# Designing a minibinder for a louse fatty acid-binding protein

The target is a putative fatty acid-binding protein from Anoplura, the sucking lice.

Target sequence: MERYLNKKYRLVESENYDEYLKRTKVRLFFRKLEQIVRQTIKLYEKDGKYVFETYWPMVSVSAVFRPGISFDEQRIDGVHVKSIIEFKDNKMIHTQKVNDEETKFVREYSDKQIKTTITCGNVICHRMYARVYER

Starting binder: GEDYKEIKEKLKKLLKKYKSVQVGNQRFYFDFDDDDDIEMLAFAAAKLAFFLLEKDGKVSKEDVKEIIKLIVEALKALQ

In silico complex, binder last:
């Protein structure tokens, strides 16, 4: 994973994302807004922890974690969940759990792209991010 | 009726009130500039409203109502 740190990747393709948002009960109005904007993501290490950052034009979110250690975060629909992030080879595996429900993000990193698979119940969503090169 | 510019200023003023919000190990940041278009302001406002609606009993319901009202007005202005 070290080779992919401090690099930005911008969302360029999304498949079945609306079904994922519906499965997690995100309301129609917010689902439409989520599909208009493009997301950029970045992962880096700071002070012995990892930081996963997500950027939209006027909004950014920083999530701080240690691999394999449970942390608190908000699911896409605002529900509070317990999450664990693990690294395996070039993959970042992110699991969110609340009650008996699980959402899993498998992000496969490469120099040029990140392929993300989101699984929630019987819904499978694919998103692809392309590397952004800063001048 | 309110014009497009008035809606933008009201959204900016309301969103400045919440500059950043902490949720567990996540921190949300909102940063606006003078040239932001109203679609992006509406998206940022929607993110904030969505978060506030799910923070049971800890946020001003009046602020959430105002944010939703302004988003609807902004979307109508874009039609």
């Amino acid at each position: 994973m070290e080779r992919y740190l401090n690099k930005k990747y911008r969302l360029v393709e999304s498949e079945n994302y609306d079904e994922y948002l519906k499965r997690t009960k995100v309301r129609l109005f917010f689902r439409k807004l989520e599909q208009i904007v493009r997301q950029t993501i970045k992962l880096y290490e700071k002070d012995g922890k990892y930081v996963f950052e997500t950027y939209w034009p006027m909004v950014s979110v920083s999530a701080v974690f240690r691999p394999g250690i449970s942390f608190d975060e908000q699911r896409i629909d605002g529900v509070h969940v317990k999450s664990i992030i693990e690294f395996k080879d070039n993959k970042m595996i992110h699991t969110q759990k609340v009650n008996d429900e699980e959402t899993k993000f498998v992000r496969e990193y490469s120099d040029k792209q990140i392929k993300t698979t989101i699984t929630c119940g019987n819904v499978i969503c694919h998103r692809m991010y392309a590397r952004v090169y800063e001048r | 009726g309110e014009d497009y510019k008035e809606i933008k200023e009201k959204l900016k003023k309301l969103l400045k009130k919440y500059k950043s919000v902490q949720v567990g190990n996540q921190r949300f940041y909102f940063d606006f500039d003078d040239d932001d278009d109203i679609e992006m302001l509406a998206f940022a406002a929607a993110k904030l409203a969505f978060f506030l609606l799910e923070k049971d009993g800890k946020v001003s319901k009046e602020d959430v109502k105002e944010i939703i009202k302004l988003i609807v007005e902004a979307l109508k202005a874009l039609q």

Every structure and every effect on binding described here is a computer prediction, not a measurement.

## E54Q

Does binder E54, which rests against target G78 from the second helix, need its charge? With glutamine there, the model finds the variant about as likely to bind as the starting design, which remains our reference. Q54 packs against target Q74 and hydrogen-bonds to the G78 backbone, with no net benefit.

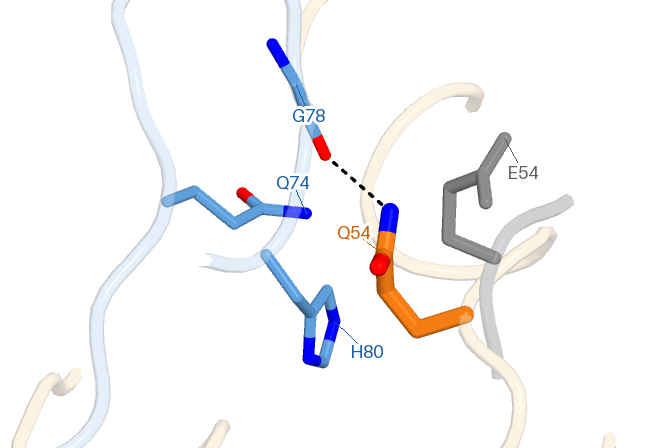
E54Q near target Q74, G78 and H80, with the old side chain in gray, the new one in orange and target residues in blue. In every panel, a dashed line is a polar contact in that particular model; the text goes by what most predictions agree on, which may be fewer bonds.

## G24N

What if binder G24, a loop residue that only grazes target D72, becomes asparagine? The predicted chance of binding hardly moves, and the reference stands. N24 does settle against D72, but binder Q26 loses its hydrogen bond to target E73, so the effects may cancel.

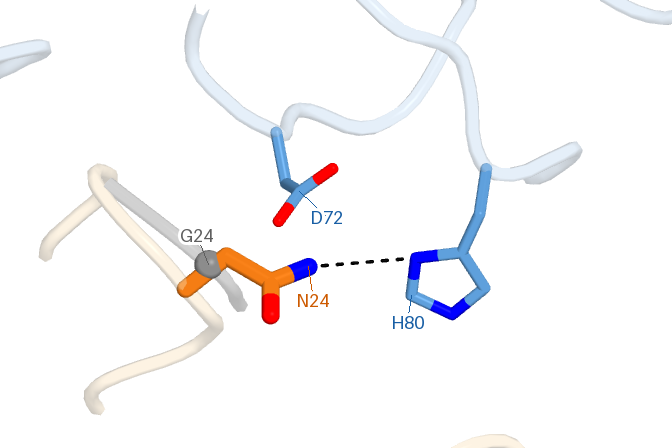
G24N with target D72 and H80.

## F43V

Binder F43, on the second helix, lies against target L33, E34, V37 and W56. Can valine take its place? By the model, this variant is less likely to bind, so F43 stays. No reliable pose emerges. Valine is probably too short to span the patch, and its branching suits a helix poorly.

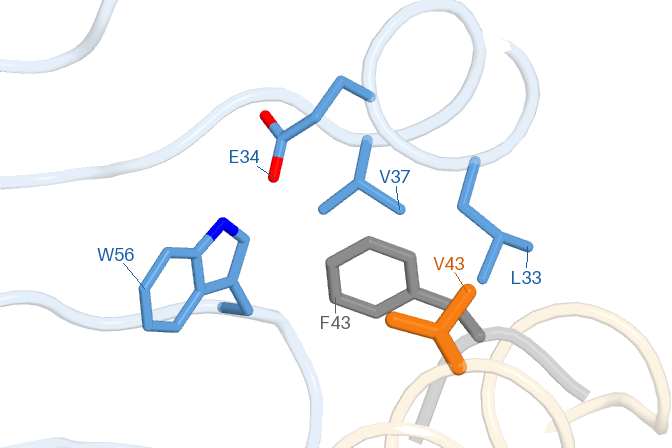
F43V with target L33, E34, V37 and W56.

## F28L

On the binder's second strand, F28 contacts target V61. How does leucine compare? The model rates it more likely to bind, and F28L enters the reference.

L28 packs against target V59 instead, as binder K47 now does too. New hydrogen bonds involving backbone link binder N25 to target V64 and binder F50 to target Q74, while binder V23 leaves Q74 and the Q26 bond to E73 disappears. The smaller side chain may let the binder seat more comfortably on the target's strands.

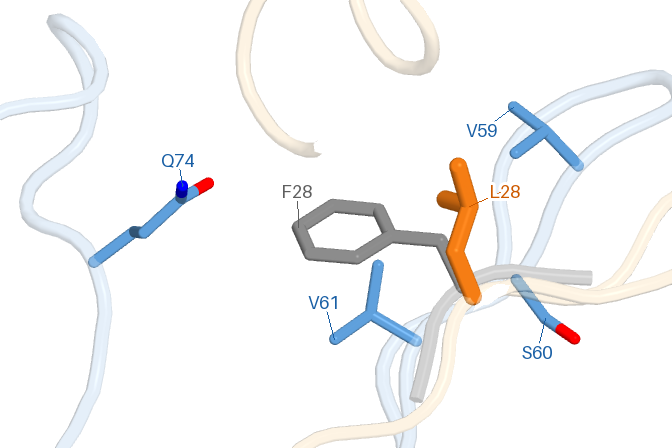
F28L with target V59, S60, V61 and Q74.

## F43I

Binder F43 now touches target V59 as well as L33, E34, V37 and W56. What happens with isoleucine? Binding becomes much less likely in the model, and the change is dropped. With no dependable pose to inspect, we can only infer that a branched, oily side chain cannot stand in for a flat ring.

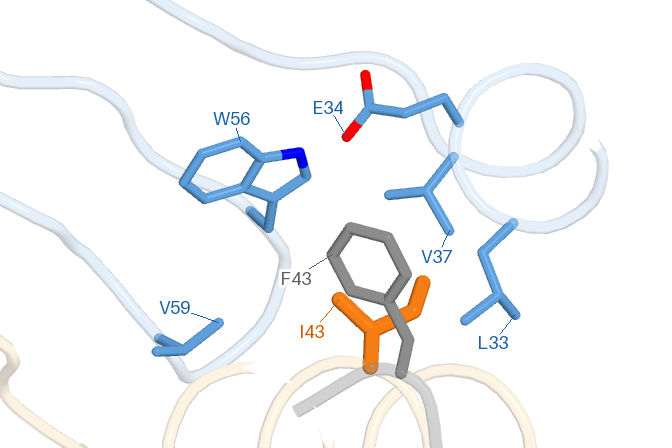
F43I with target L33, E34, V37, W56 and V59.

## F43D

Could aspartate serve on the same patch, where binder F43 meets target E34 and its hydrophobic neighbors? The variant is far less likely to bind, by the model, and the reference is unchanged. It yields no convincing pose. Aspartate lacks the ring and would presumably put a negative charge beside E34.

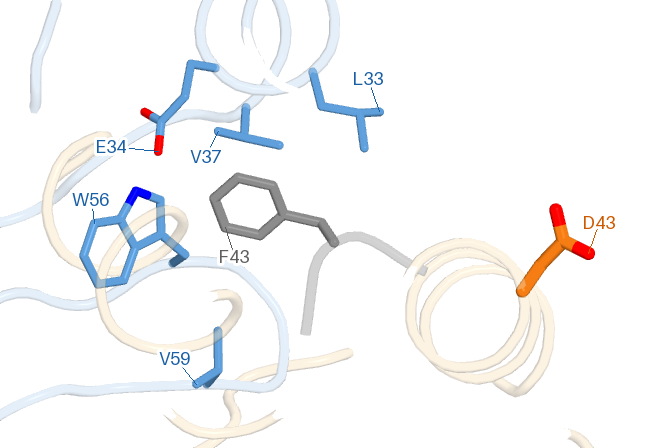
F43D laid onto the reference pose, with target L33, E34, V37, W56 and V59.

## F51L

Binder F51 reaches from the second helix to target V61 and Q74. Is leucine interchangeable with it? The predicted likelihood of binding falls sharply, so F51 is retained. The model cannot place this variant with confidence. Leucine is also hydrophobic, which suggests that the ring's reach or shape matters.

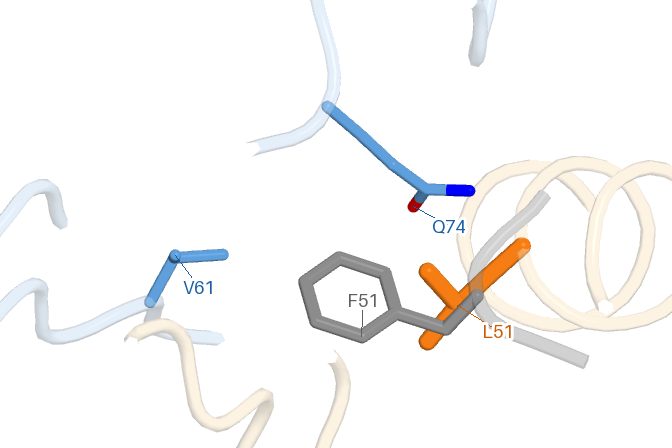
F51L with target V61 and Q74.

## L75E

In the binder's third helix, L75 leans on target F29. What does glutamate do there? This variant is more likely to bind, according to the model, and becomes the reference.

E75 still touches F29, plausibly through its carbon stem. Elsewhere, binder E39 meets target L33 and binder A44 meets target M58, while binder F50 leaves target F30. These shifts do not clearly explain the gain.

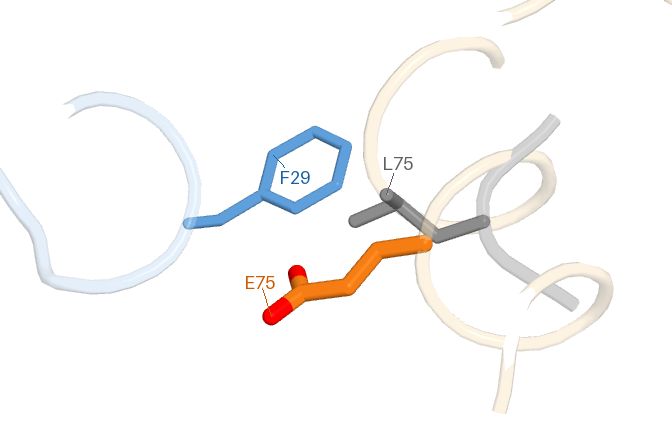
L75E with target F29.

## F43H

How does histidine fare in place of binder F43, against target L33, E34, V37, W56 and V59? The model judges binding more likely, so F43H joins F28L and L75E.

H43 keeps the same partners except V59, adds target F30 and hydrogen-bonds to E34. Binder F50 also regains F30, though binder D36 and A44 lose target M58. Histidine seems to preserve the flat ring missing from valine, isoleucine and aspartate while offering E34 a polar partner.

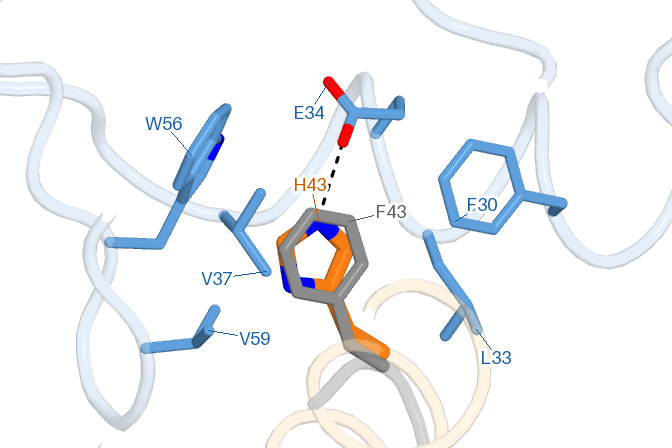
F43H with target F30, L33, E34, V37, W56 and V59.

## R27E

Binder R27, on the second strand, pairs backbone to backbone with target S62. Does reversing its charge matter? The variant is about equally likely to bind in the model, and R27 stays. E27 keeps the pairing, and binder L28 picks up target V61. The side chain probably matters little because the backbone makes the bond.

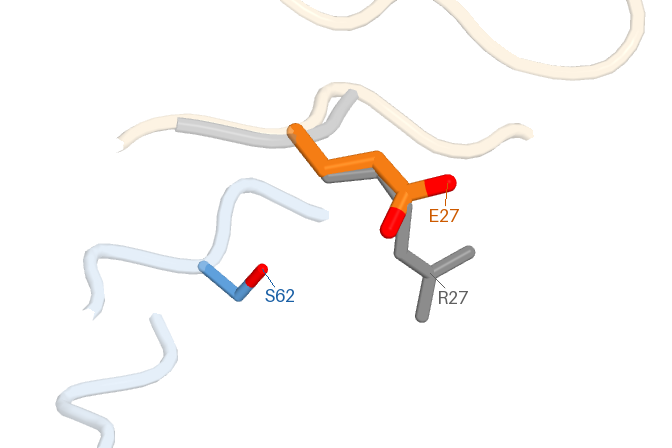
R27E with target S62.

## L28P

What if proline replaces binder L28, the strand residue that packs against target V59? The model makes this variant less likely to bind, and leucine is kept.

P28 loses V59 and only brushes target S60 and V61. New contacts from binder A44, K47 and E54 to target M58, F30 and H80, respectively, do not compensate. Proline probably packs less well than leucine or phenylalanine here, and it may strain the strand.

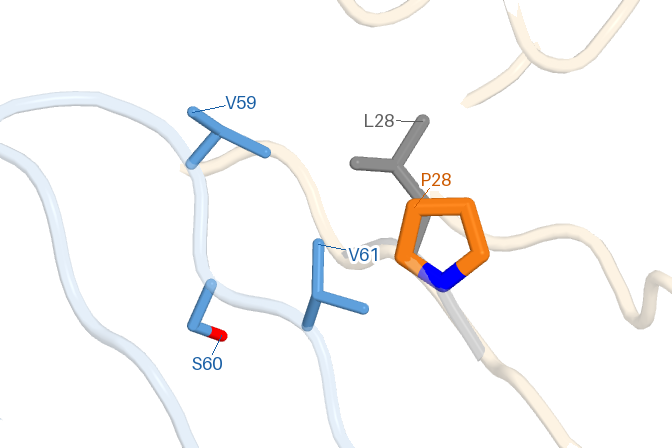
L28P with target V59, S60 and V61.

## E75L

Binder E75 touches target F29. What happens if it returns to leucine now that H43 is present? Binding is far less likely by the model, so E75 remains.

No trustworthy pose results, although earlier designs with L75 and F43 had one. The two positions may therefore depend on each other, but the contacts do not show how.

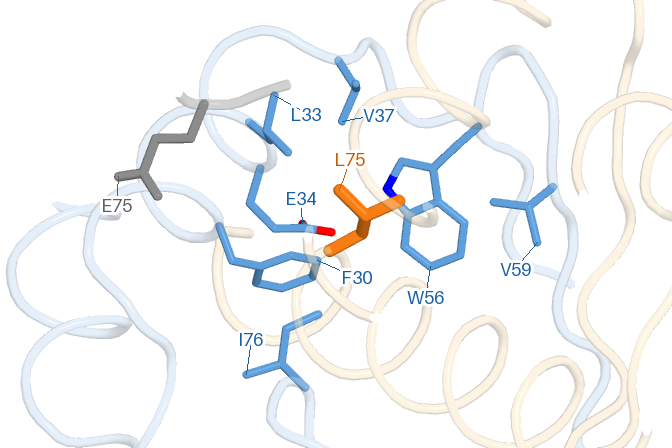
E75L laid onto the reference pose, with target F30, L33, E34, V37, W56, V59 and I76.

## Y29R

Binder Y29 both packs against target S60 and pairs with its backbone. How does arginine behave in this strand position? The model sees little difference in the chance of binding, and the reference holds. R29 keeps the backbone bond but not the packing, and binder F32 loses target M58. Again, the backbone appears to be what counts.

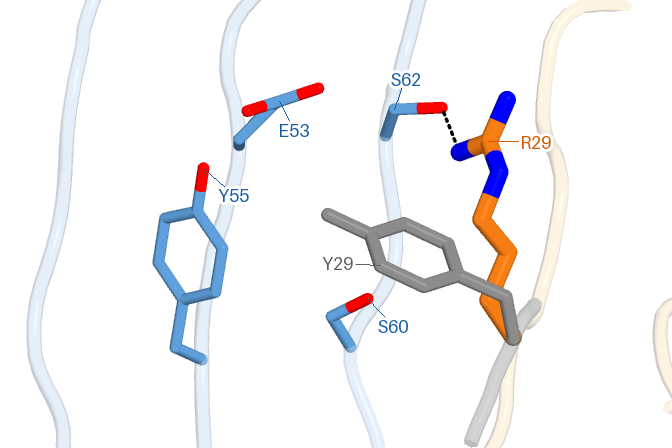
Y29R with target E53, Y55, S60 and S62.

## F51D

Can aspartate replace binder F51 against target V61 and Q74? This variant comes out much less likely to bind in the model and is set aside. It has no credible pose. Like leucine, aspartate lacks the ring, and burying its charge near V61 would probably be costly.

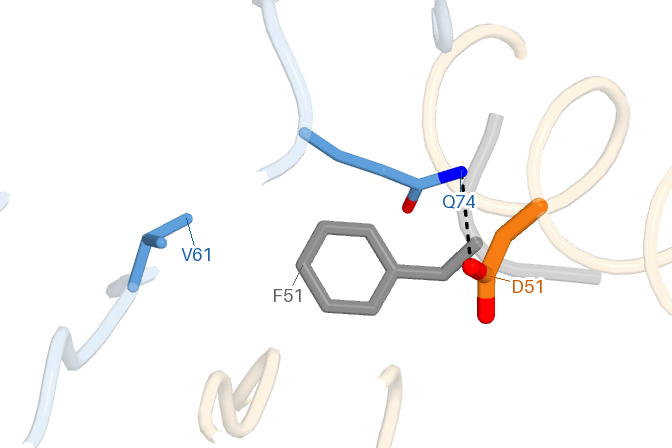
F51D with target V61 and Q74.

## F51Y

And tyrosine, which adds a hydroxyl to the binder F51 ring that contacts target V61 and Q74? By the model, it is less likely to bind, so phenylalanine stays.

Y51 keeps Q74 but loses V61, and the hydrogen bond between binder F50 and Q74 goes too. Binder V23, Q26 and E54 recover their starting contacts with target Q74, E73 and G78. The ring may explain why tyrosine does less harm than leucine or aspartate, while the hydroxyl may disturb the fit.

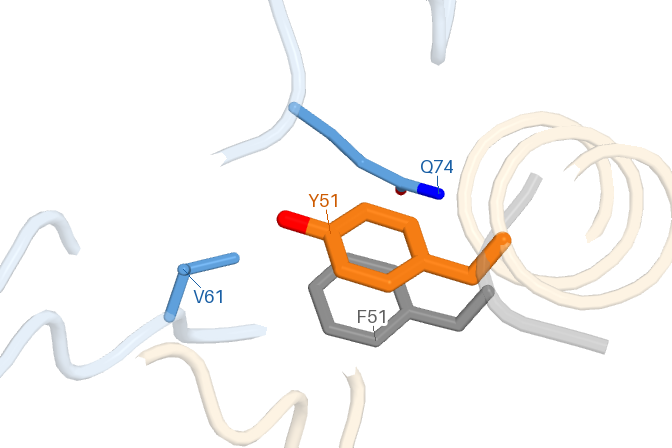
F51Y with target V61 and Q74.

## F32M

Binder F32 sits in a loop against target M58. Does this contact depend on a ring? With methionine, predicted binding is about as likely as before, and the change is not adopted. M32 also packs against M58, suggesting that either hydrophobic side chain will do.

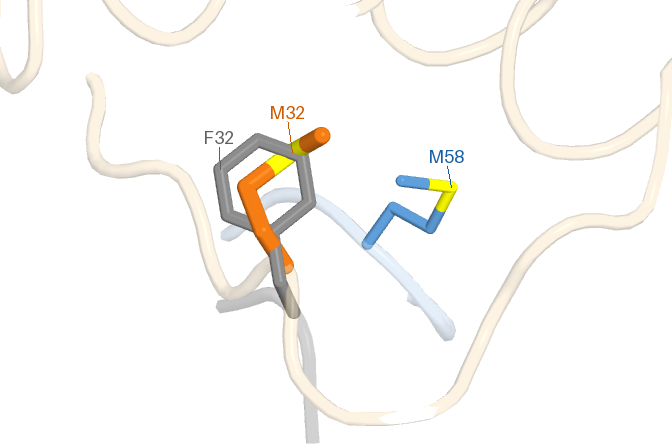
F32M with target M58.

## What this target wants from a binder

The best design carries F28L, F43H and L75E. By the model, it is far more likely to bind than the starting design, and its interface is predicted with confidence.

Final binder: GEDYKEIKEKLKKLLKKYKSVQVGNQRLYFDFDDDDDIEMLAHAAAKLAFFLLEKDGKVSKEDVKEIIKLIVEAEKALQ

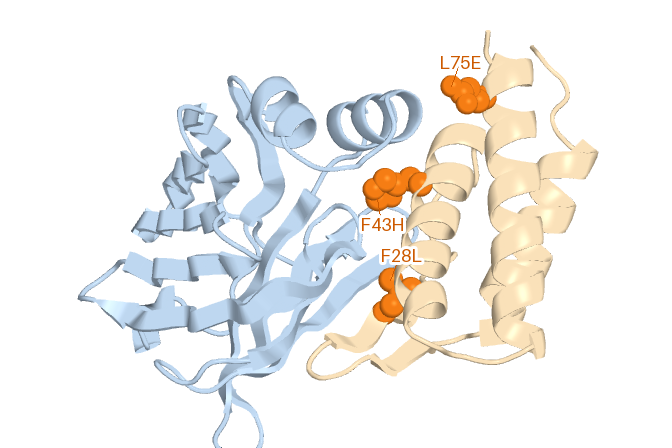
The final complex, with the target in pale blue, the binder in pale orange and the changed side chains as orange spheres.

The predictions favor a binder strand that pairs with the target's backbone, joining binder N25, R27, Y29 and D31 to target V64, S62, S60 and M58. Binder positions 27 and 29 tolerate the charged replacements tried, and 32 accepts phenylalanine or methionine. At 28, leucine against target V59 is preferred, and proline is best avoided.

On the second helix, the model favors rings at two positions. Binder 43 does best with histidine, which can pack against target L33, V37 and W56 while bonding to E34. Valine, isoleucine and aspartate all fare poorly there. Binder 51 does best with phenylalanine against target V61 and Q74, ahead of tyrosine and well ahead of leucine or aspartate. Nearby, binder K47 forms a salt bridge with E34 and binder M40 packs against target V37, P57 and M58, though neither was varied.

On the third helix, the predictions favor glutamate over leucine at binder 75, beside target F29, especially when H43 is present.